Side-chain swaps in a minibinder against CutA

The target is the divalent-cation tolerance protein CutA from Bacteroidota, possibly a single domain of it.

Target sequence: MVLLHIVSNDVKQANQIADFLVENKLVLNAVFVEQVRTRKRGDNGNLLTENQTLIIGKTKALLFNDIDKKLRDRYGDKMPELYSVPIVNMDWQQADELVNETVSI

The binder is a helical miniprotein of 93 residues.

Starting sequence: SIRKKLIKILEKLIKFLKSYGNDKKIKKLIKKVKKIKKLVKKAKSLKEKREEIVEKLFDFLADAVIEYGFDFDFFAKSEKFVNELFSVLRKVN

Structure prediction before any mutation:
Amino acid sequence: MVLLHIVSNDVKQANQIADFLVENKLVLNAVFVEQVRTRKRGDNGNLLTENQTLIIGKTKALLFNDIDKKLRDRYGDKMPELYSVPIVNMDWQQADELVNETVSI
Amino acid sequence: SIRKKLIKILEKLIKFLKSYGNDKKIKKLIKKVKKIKKLVKKAKSLKEKREEIVEKLFDFLADAVIEYGFDFDFFAKSEKFVNELFSVLRKVN
Repeated sequence: MVLLHIVSNDVKQANQIADFLVENKLVLNAVFVEQVRTRKRGDNGNLLTENQTLIIGKTKALLFNDIDKKLRDRYGDKMPELYSVPIVNMDWQQADELVNETVSI
Repeated sequence: SIRKKLIKILEKLIKFLKSYGNDKKIKKLIKKVKKIKKLVKKAKSLKEKREEIVEKLFDFLADAVIEYGFDFDFFAKSEKFVNELFSVLRKVN
């Protein structure tokens, strides 16, 4: 089981992705962390600050590749940052709900 | 029976792990799954042992991450068997 992390520069894109993933049972839920300050190096080595939205959803590890393909097909070169973090332990009832309420492959 | 279904899925997981390799790291993971299978076989009440079985399944997945790092295909396939086990454990009353 994994936490799916999606980082978007566009609040409208973040909302569309969250709706799409939850409606299609690709994630159990979508948690929004808004107005996330991101510090990174620019092309000339200067520091840039970006205002982003982080979406966190619980899902099955096998669904990651399908989610990545579906989002990449939809957004192309505007694809948001996407990665997953393993859940190494969780409550049994929450694990059961996750497996039961997300698509089977 | 629920017990037979759990044992069958655990045996498939062991077969998958054996097909992945034969080094010390994979043998350690196989040993953990065999202990879980033994717990399922010996449990008088699966309801009473369910939380212990779940805990050991998560411990197996944590070790799979530790030993094989970001081999996502291995992790995702290992987790699929655990998800199947959770679906069967859900039916234990």

The site on the target takes in Met1 and Val2, a stretch from Lys60 to Asn65, a strand and loop from Pro86 to Asp91, and the helical residues Trp92, Ala95, Asp96, Val99 and Asn100. All structures and binding effects here are computed predictions, not measurements. Each mutant is made from the current lead and compared with it. At first that is the starting design, which cannot be placed reliably on the target.

1. Q: Is F58M+F75V+R90Y predicted to make this binder stickier to the target?
A: No, less sticky. The swaps remove aromatic rings from the binder's third helix (Phe58) and fourth helix (Phe75), and exchange charged Arg90, also in the fourth, for tyrosine. Neither design has a trustworthy bound position, so contacts cannot explain the decline. The starting design remains the current lead.

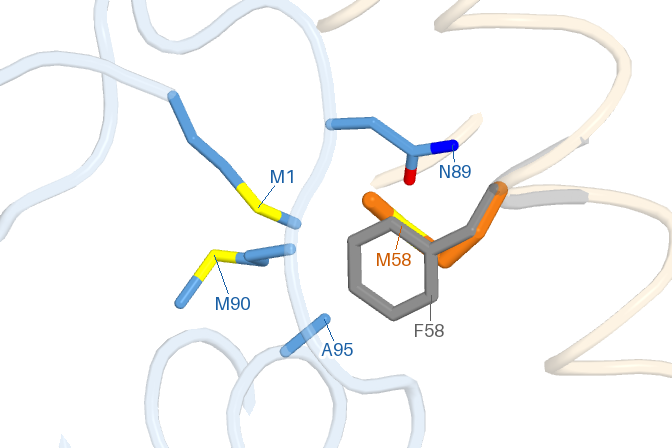
F58M near target Met1, Met90 and Ala95, with the old binder laid onto the new pose, the old side chain gray, the new one orange and target residues blue. Here and below, any dashes link polar atoms that lie close in one sampled model; only those that persist from model to model count as bonds in the text.

2. Q: Is predicted binding lost with E51K+F58L+E79D?
A: No, it's gained, and the binder now settles into a definite position. On its third helix, Lys51 lies against target Trp92, and Leu58 against target Trp92 and Ala95. On its fourth, Asp79 hydrogen-bonds to the backbone of target Met1 and Ala61 and rests on Ala61. Leucine may fit the nonpolar patch better than a rigid ring, and the shorter acid may meet the backbone more neatly, but the effects cannot be separated. All three swaps are carried forward.

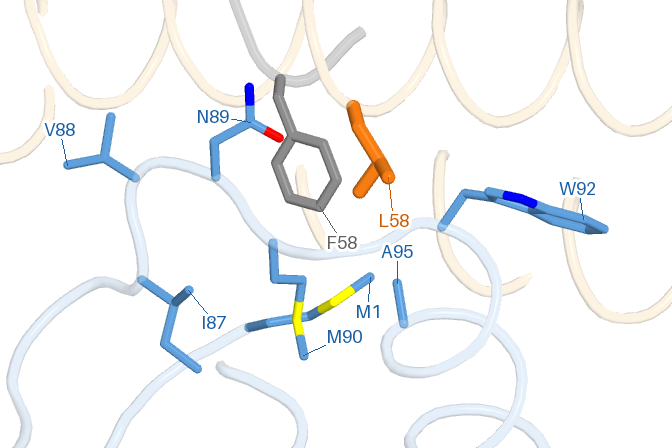
F58L with target Met1, Met90, Trp92 and Ala95.

3. Q: What's E11N likely to do to predicted binding?
A: Likely nothing. Position 11 is in the binder's first helix, where neither glutamate nor asparagine keeps in touch with the target, so removing the charge probably matters little to the interface. The swap is not kept.

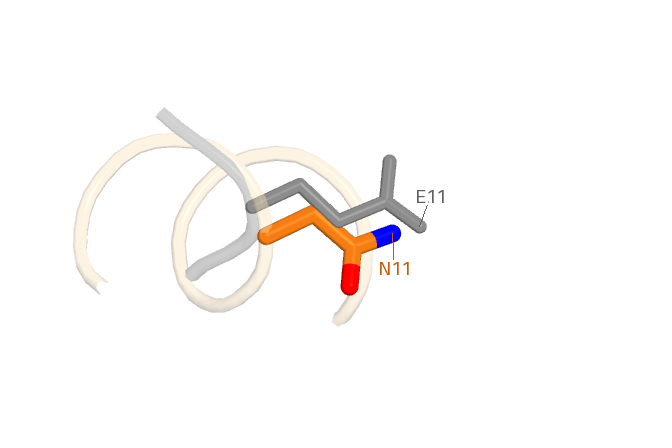
E11N, with no target residue close enough to draw.

4. Q: Indicate whether L58A+V65A+K80Y raises, lowers, or preserves modelled binding to the target.
A: Lowers it greatly. In the current lead, Leu58 covers target Trp92 and Ala95, Val65 in the third helix meets target Pro86, and Lys80 in the fourth meets target Leu62. The mutant has no dependable placement. Losing leucine's nonpolar bulk is a plausible cause, though the other swaps may contribute. None is kept.

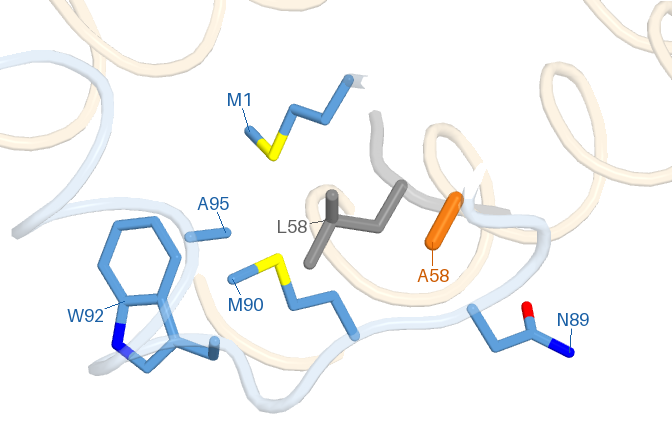
L58A with target Met1, Met90, Trp92 and Ala95.

5. Q: Is F86Y expected to make this binder stickier to the target?
A: No, far less sticky. Binder Phe86, in the fourth helix, nestles among target Met1, Ala95 and Val99, and with tyrosine the binder no longer docks convincingly. The only addition is a hydroxyl, which may lack room or a polar partner in this particular lead's arrangement. The current lead keeps Phe86.

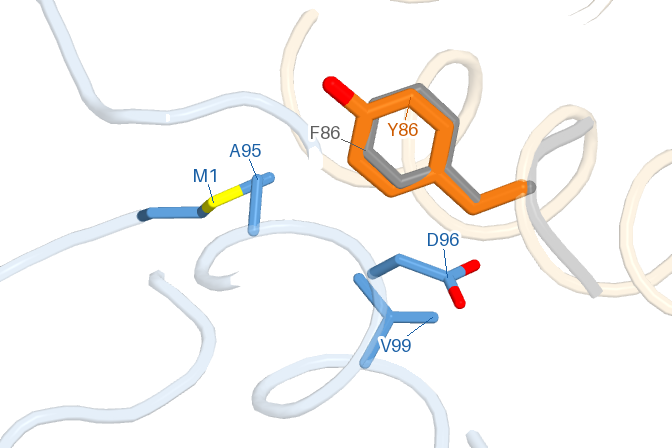
F86Y with target Met1, Ala95, Asp96 and Val99.

6. Q: Is computed binding lost with E55R?
A: No, it's preserved. Binder Glu55, in the third helix, leans on target Trp92, and arginine does the same. Reversing the charge makes little difference, suggesting that the contact depends on the hydrocarbon stem both side chains have. Glu55 stays.

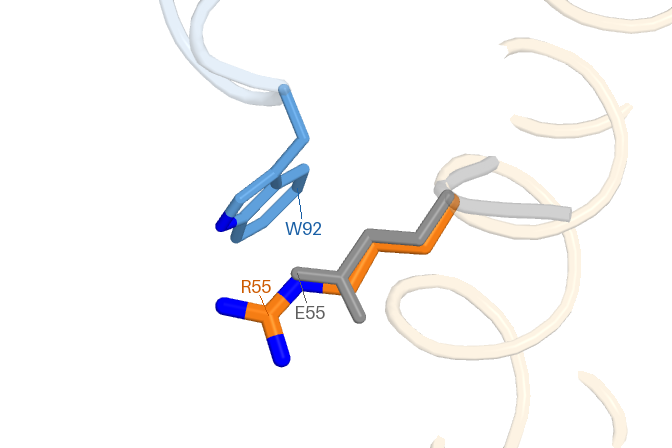
E55R beside target Trp92.

7. Q: What's V54G+L58N likely to do to modelled binding?
A: Likely diminish it. Binder Val54 and Leu58, a turn apart in the third helix, both touch target Trp92, and Leu58 also reaches target Ala95. The mutant's position is uncertain. Glycine removes a side chain, while asparagine offers a polar amide to a nonpolar patch, which may be the costlier change. Both swaps are set aside.

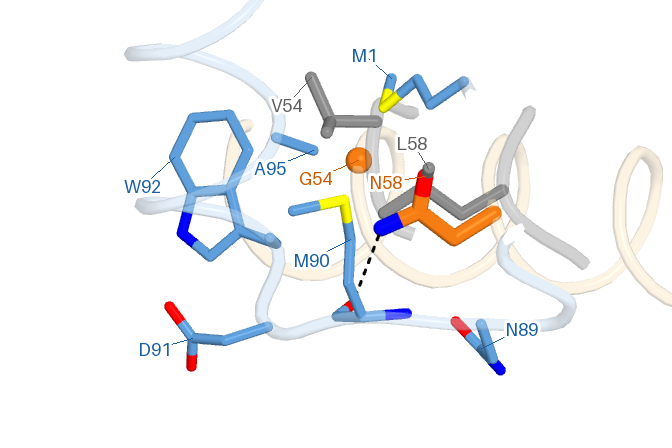
V54G+L58N with target Met1, Met90, Trp92 and Ala95.

8. Q: Indicate whether A62F+D79W+N83D raises, lowers, or preserves predicted binding.
A: Lowers it sharply, leaving no credible bound arrangement. Beforehand, binder Ala62 touches target Val88, binder Asp79 bonds to the target backbone, and binder Asn83 lies against target Lys60 and Val99. Large rings may crowd the interface, and tryptophan cannot accept hydrogen bonds as aspartate does. The new charge at 83 could also matter. The current lead stands.

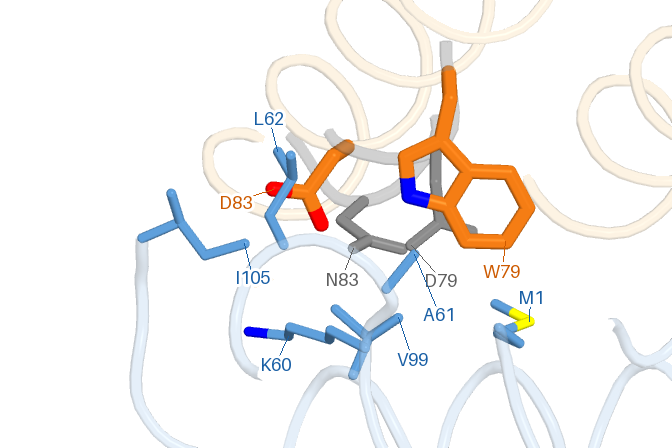
D79W+N83D with target Met1, Lys60, Ala61 and Val99.

9. Q: Is D59K+E67K predicted to make this binder stickier?
A: No, less sticky. Neither acid, both in the binder's third helix, has a lasting target contact, yet with lysines the binder cannot be placed with confidence. The contacts do not explain this, although the shift toward positive charge might. The mutant is dropped.

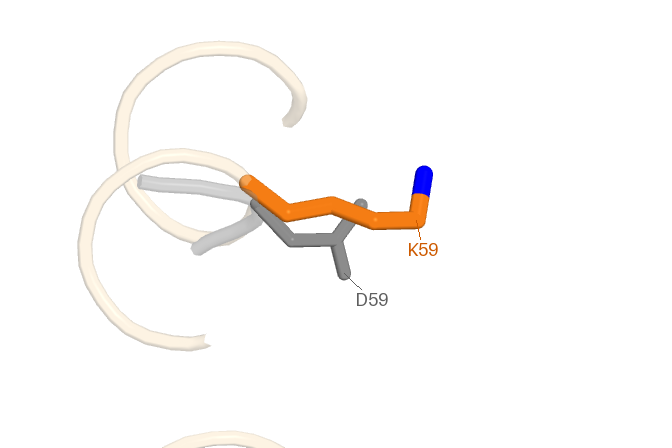
D59K, with the mutant laid onto the earlier design's pose and no target residue near enough to draw.

10. Q: Is modelled binding lost with A62G?
A: No, it's gained. Binder Ala62, in the third helix, presses on target Val88, whereas glycine only grazes it. Removing the methyl group may let the helix sit more comfortably against this target loop, so a contact is not necessarily a benefit. Gly62 joins the current lead.

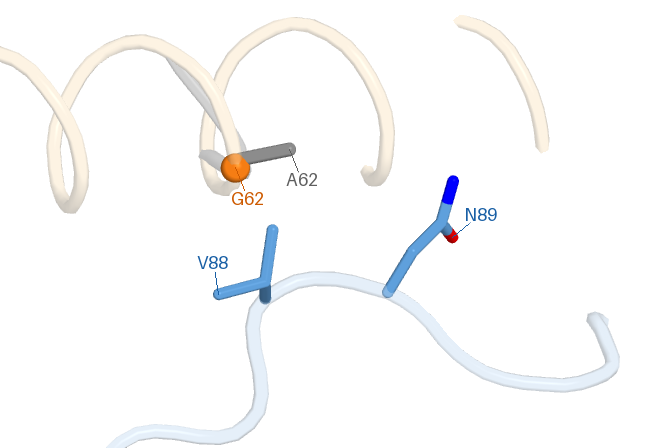
A62G beside target Val88 and Asn89.

11. Q: What's F81Y+R90H likely to do to computed binding?
A: Likely enhance it. Both swaps are in the binder's fourth helix, where neither ring at 81 steadily touches the target. Binder Arg90 forms a salt bridge with target Asp96 and a hydrogen bond to target Asn100. Histidine instead hydrogen-bonds to Asp96 while still resting on Asn100, and binder Phe86 loses touch with target Met1. The compact histidine may suit this polar spot, but an indirect effect of Tyr81 is also possible. Both swaps are kept.

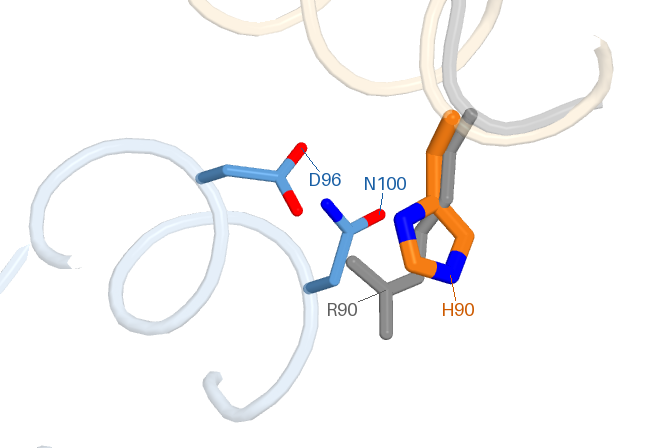
R90H with target Asp96 and Asn100.

12. Q: Indicate whether V54G+L61I+F86Y raises, lowers, or preserves expected binding.
A: Preserves it. In the binder's third helix, Gly54 gives up most of valine's contact with target Trp92, and Ile61 loses leucine's faint touch on target Met1. Binder Tyr86 retains target Ala95 and Val99 and adds Asp96. F86Y is very damaging alone in mutant 5, so its effect evidently depends on the surrounding swaps. The current lead is unchanged.

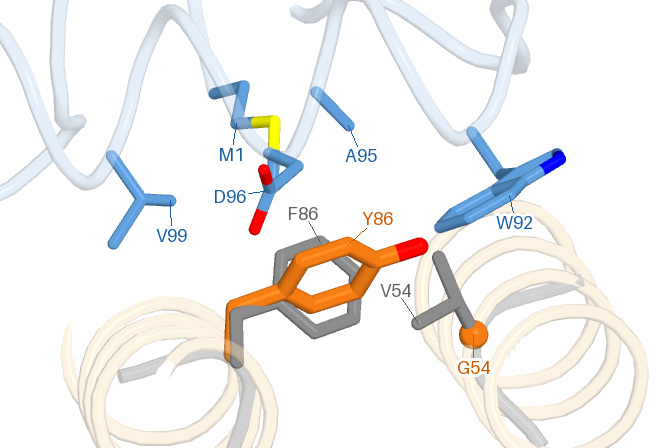
V54G+F86Y with target Trp92, Ala95, Asp96 and Val99.

13. Q: Is V54G+D59S+F86Y predicted to make this binder stickier to the target?
A: Yes, stickier. Again binder Gly54 just brushes target Trp92 and Tyr86 extends to target Asp96, and now binder His90 also packs against Asp96. Binder position 59 has no persistent target contact as aspartate or serine. Unlike mutant 12, this one has Ser59 and retains Leu61, and either difference could account for the advantage. All three swaps are carried forward.

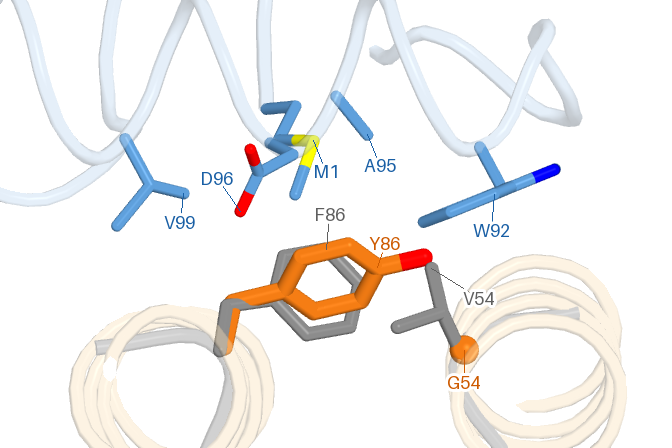
V54G+F86Y near target Met1, Trp92, Ala95, Asp96 and Val99.

14. Q: Is predicted binding lost with L58I+K80M+H90Y?
A: Yes, it declines steeply. Binder Leu58 now spans target Met1, Met90, Trp92 and Ala95, but isoleucine, branching nearer the backbone, reaches only the methionines. Binder Tyr90 stays on target Asn100 but loses histidine's hydrogen bond and packing with Asp96. Binder Met80 touches target Leu62 as lysine does, and binder Tyr86 gains target Met1. The losses at 58 and 90 are the likeliest causes, though neither is isolated. Nothing is kept.

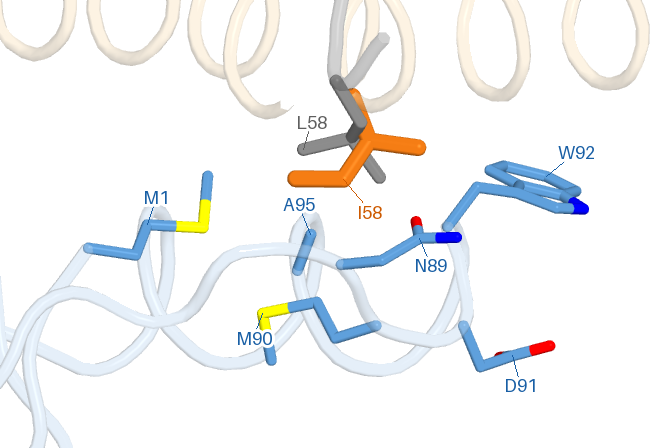
L58I with target Met1, Met90, Trp92 and Ala95.

15. Q: What's R50Y+N83V likely to do to modelled binding?
A: Likely diminish it a great deal. In the binder's third helix, Tyr50 keeps arginine's contact with target Trp92 but replaces the salt bridge to target Asp96 with a hydrogen bond. In the fourth, Val83 keeps asparagine's contacts with target Lys60 and Val99 and adds Ile105. The contact changes alone hardly explain so large a drop. A stiff ring at 50 or a branched, nonpolar residue at 83 may fit poorly. The current lead holds.

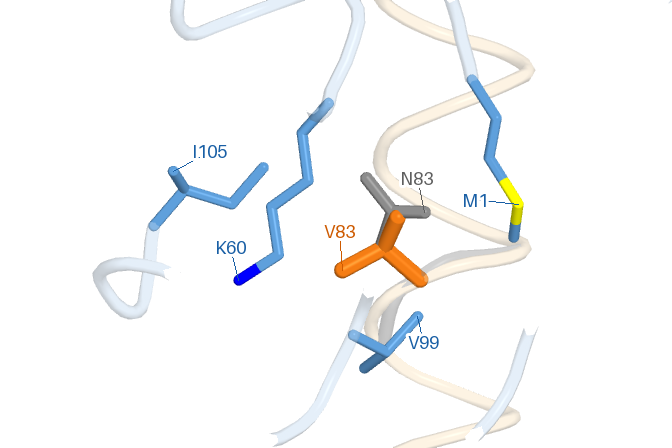
N83V with target Met1, Lys60, Val99 and Ile105.

16. Q: Indicate whether V65A raises, lowers, or preserves computed binding to the target.
A: Raises it. Binder Val65 sits against target Pro86, while alanine only skims Pro86 and Val88. Binder Ile66, Phe75 and Lys80 also lose their contacts with target Val88, Val2 and Leu62, respectively. These losses do not explain a gain, but alanine favors helices and may relieve crowding. The result hints that the other swaps cause the drop in mutant 4, although the background differs. Ala65 is kept.

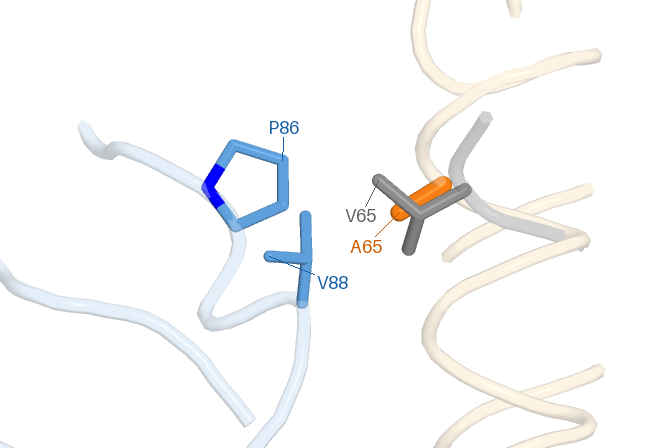
V65A beside target Pro86 and Val88.

17. Q: Is R50K expected to make this binder stickier?
A: No, about equally sticky. Lysine still lies on target Trp92 but lacks arginine's salt bridge to target Asp96, while binder Lys80 regains target Leu62. The bridge therefore seems dispensable, and its loss is unlikely to explain mutant 15 alone. Arg50 stays.

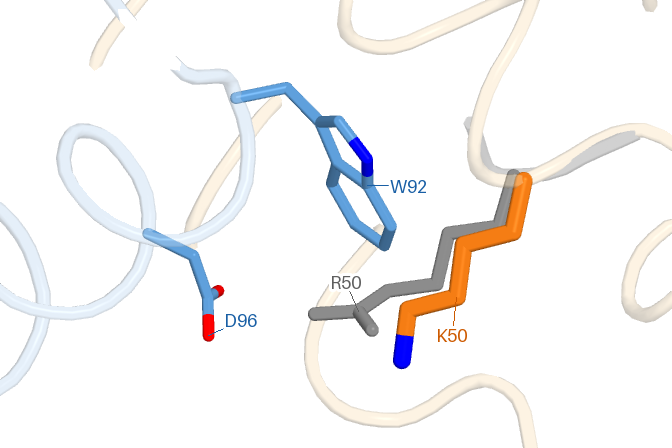
R50K with target Trp92 and Asp96.

18. Q: Is modelled binding lost with D79W+S87N?
A: Yes, it declines severely, and the binder has no reliable placement. In its fourth helix, Ser87 only lightly touches target Val99 and Asn100, whereas Asp79 hydrogen-bonds to the backbone of target Met1 and Ala61. As in mutant 8, replacing that small acid with a bulky ring is the natural suspect, though D79W is never tested alone. The mutant is discarded.

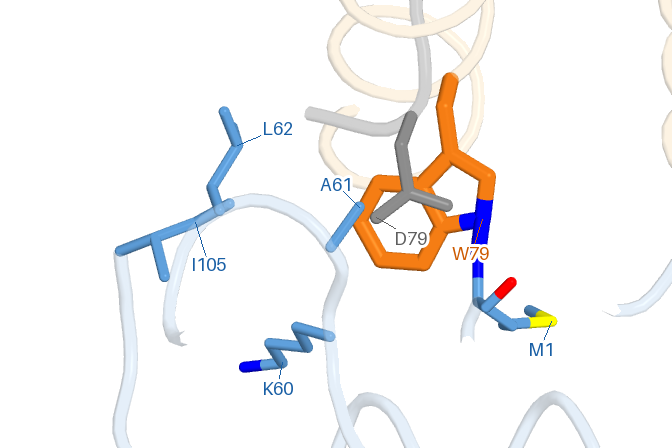
D79W with target Met1, Lys60, Ala61 and Leu62.

The best design overall is mutant 16, which carries E51K+V54G+F58L+D59S+A62G+V65A+E79D+F81Y+F86Y+R90H. It is predicted to bind far better than the starting design, with a confidently modelled interface.

Final sequence: SIRKKLIKILEKLIKFLKSYGNDKKIKKLIKKVKKIKKLVKKAKSLKEKRKEIGEKLLSFLGDAAIEYGFDFDFFAKSDKYVNELYSVLHKVN

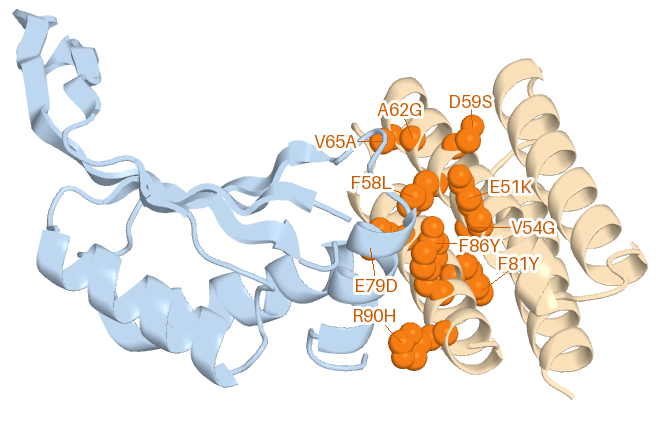
The whole final complex, with the target pale blue, the binder pale orange and side chains that differ from the start as orange spheres.

The predictions favor a binder that meets CutA with its third and fourth helices. On the third, they favor leucine at 58, filling the nonpolar patch of target Met1, Met90, Trp92 and Ala95. Long side chains at 50, 51 and 55 lie against target Trp92, with arginine or lysine serving at 50 and either charge at 55. Small residues are preferred facing target Val88 and Pro86: glycine at 62 and alanine at 65 each help on their own.

On the fourth helix, the predictions favor aspartate at 79 for the backbone of target Met1 and Ala61, asparagine at 83 against target Lys60 and Val99, and histidine at 90 for target Asp96 and Asn100. An aromatic ring at 86 covers target Ala95 and Val99, though tyrosine suits only some backgrounds. Binder Phe72, Phe75 and Ala76 add nonpolar contacts across target Ala61, Leu62, Phe64 and Pro86.

The predictions disfavor mutants with a small, polar or beta-branched residue at binder position 58, tryptophan at 79, aspartate or valine at 83, tyrosine at 50 or 90, or lysines at both 59 and 67. These warnings all come from combined swaps, so each is less certain than a lesson from a single swap.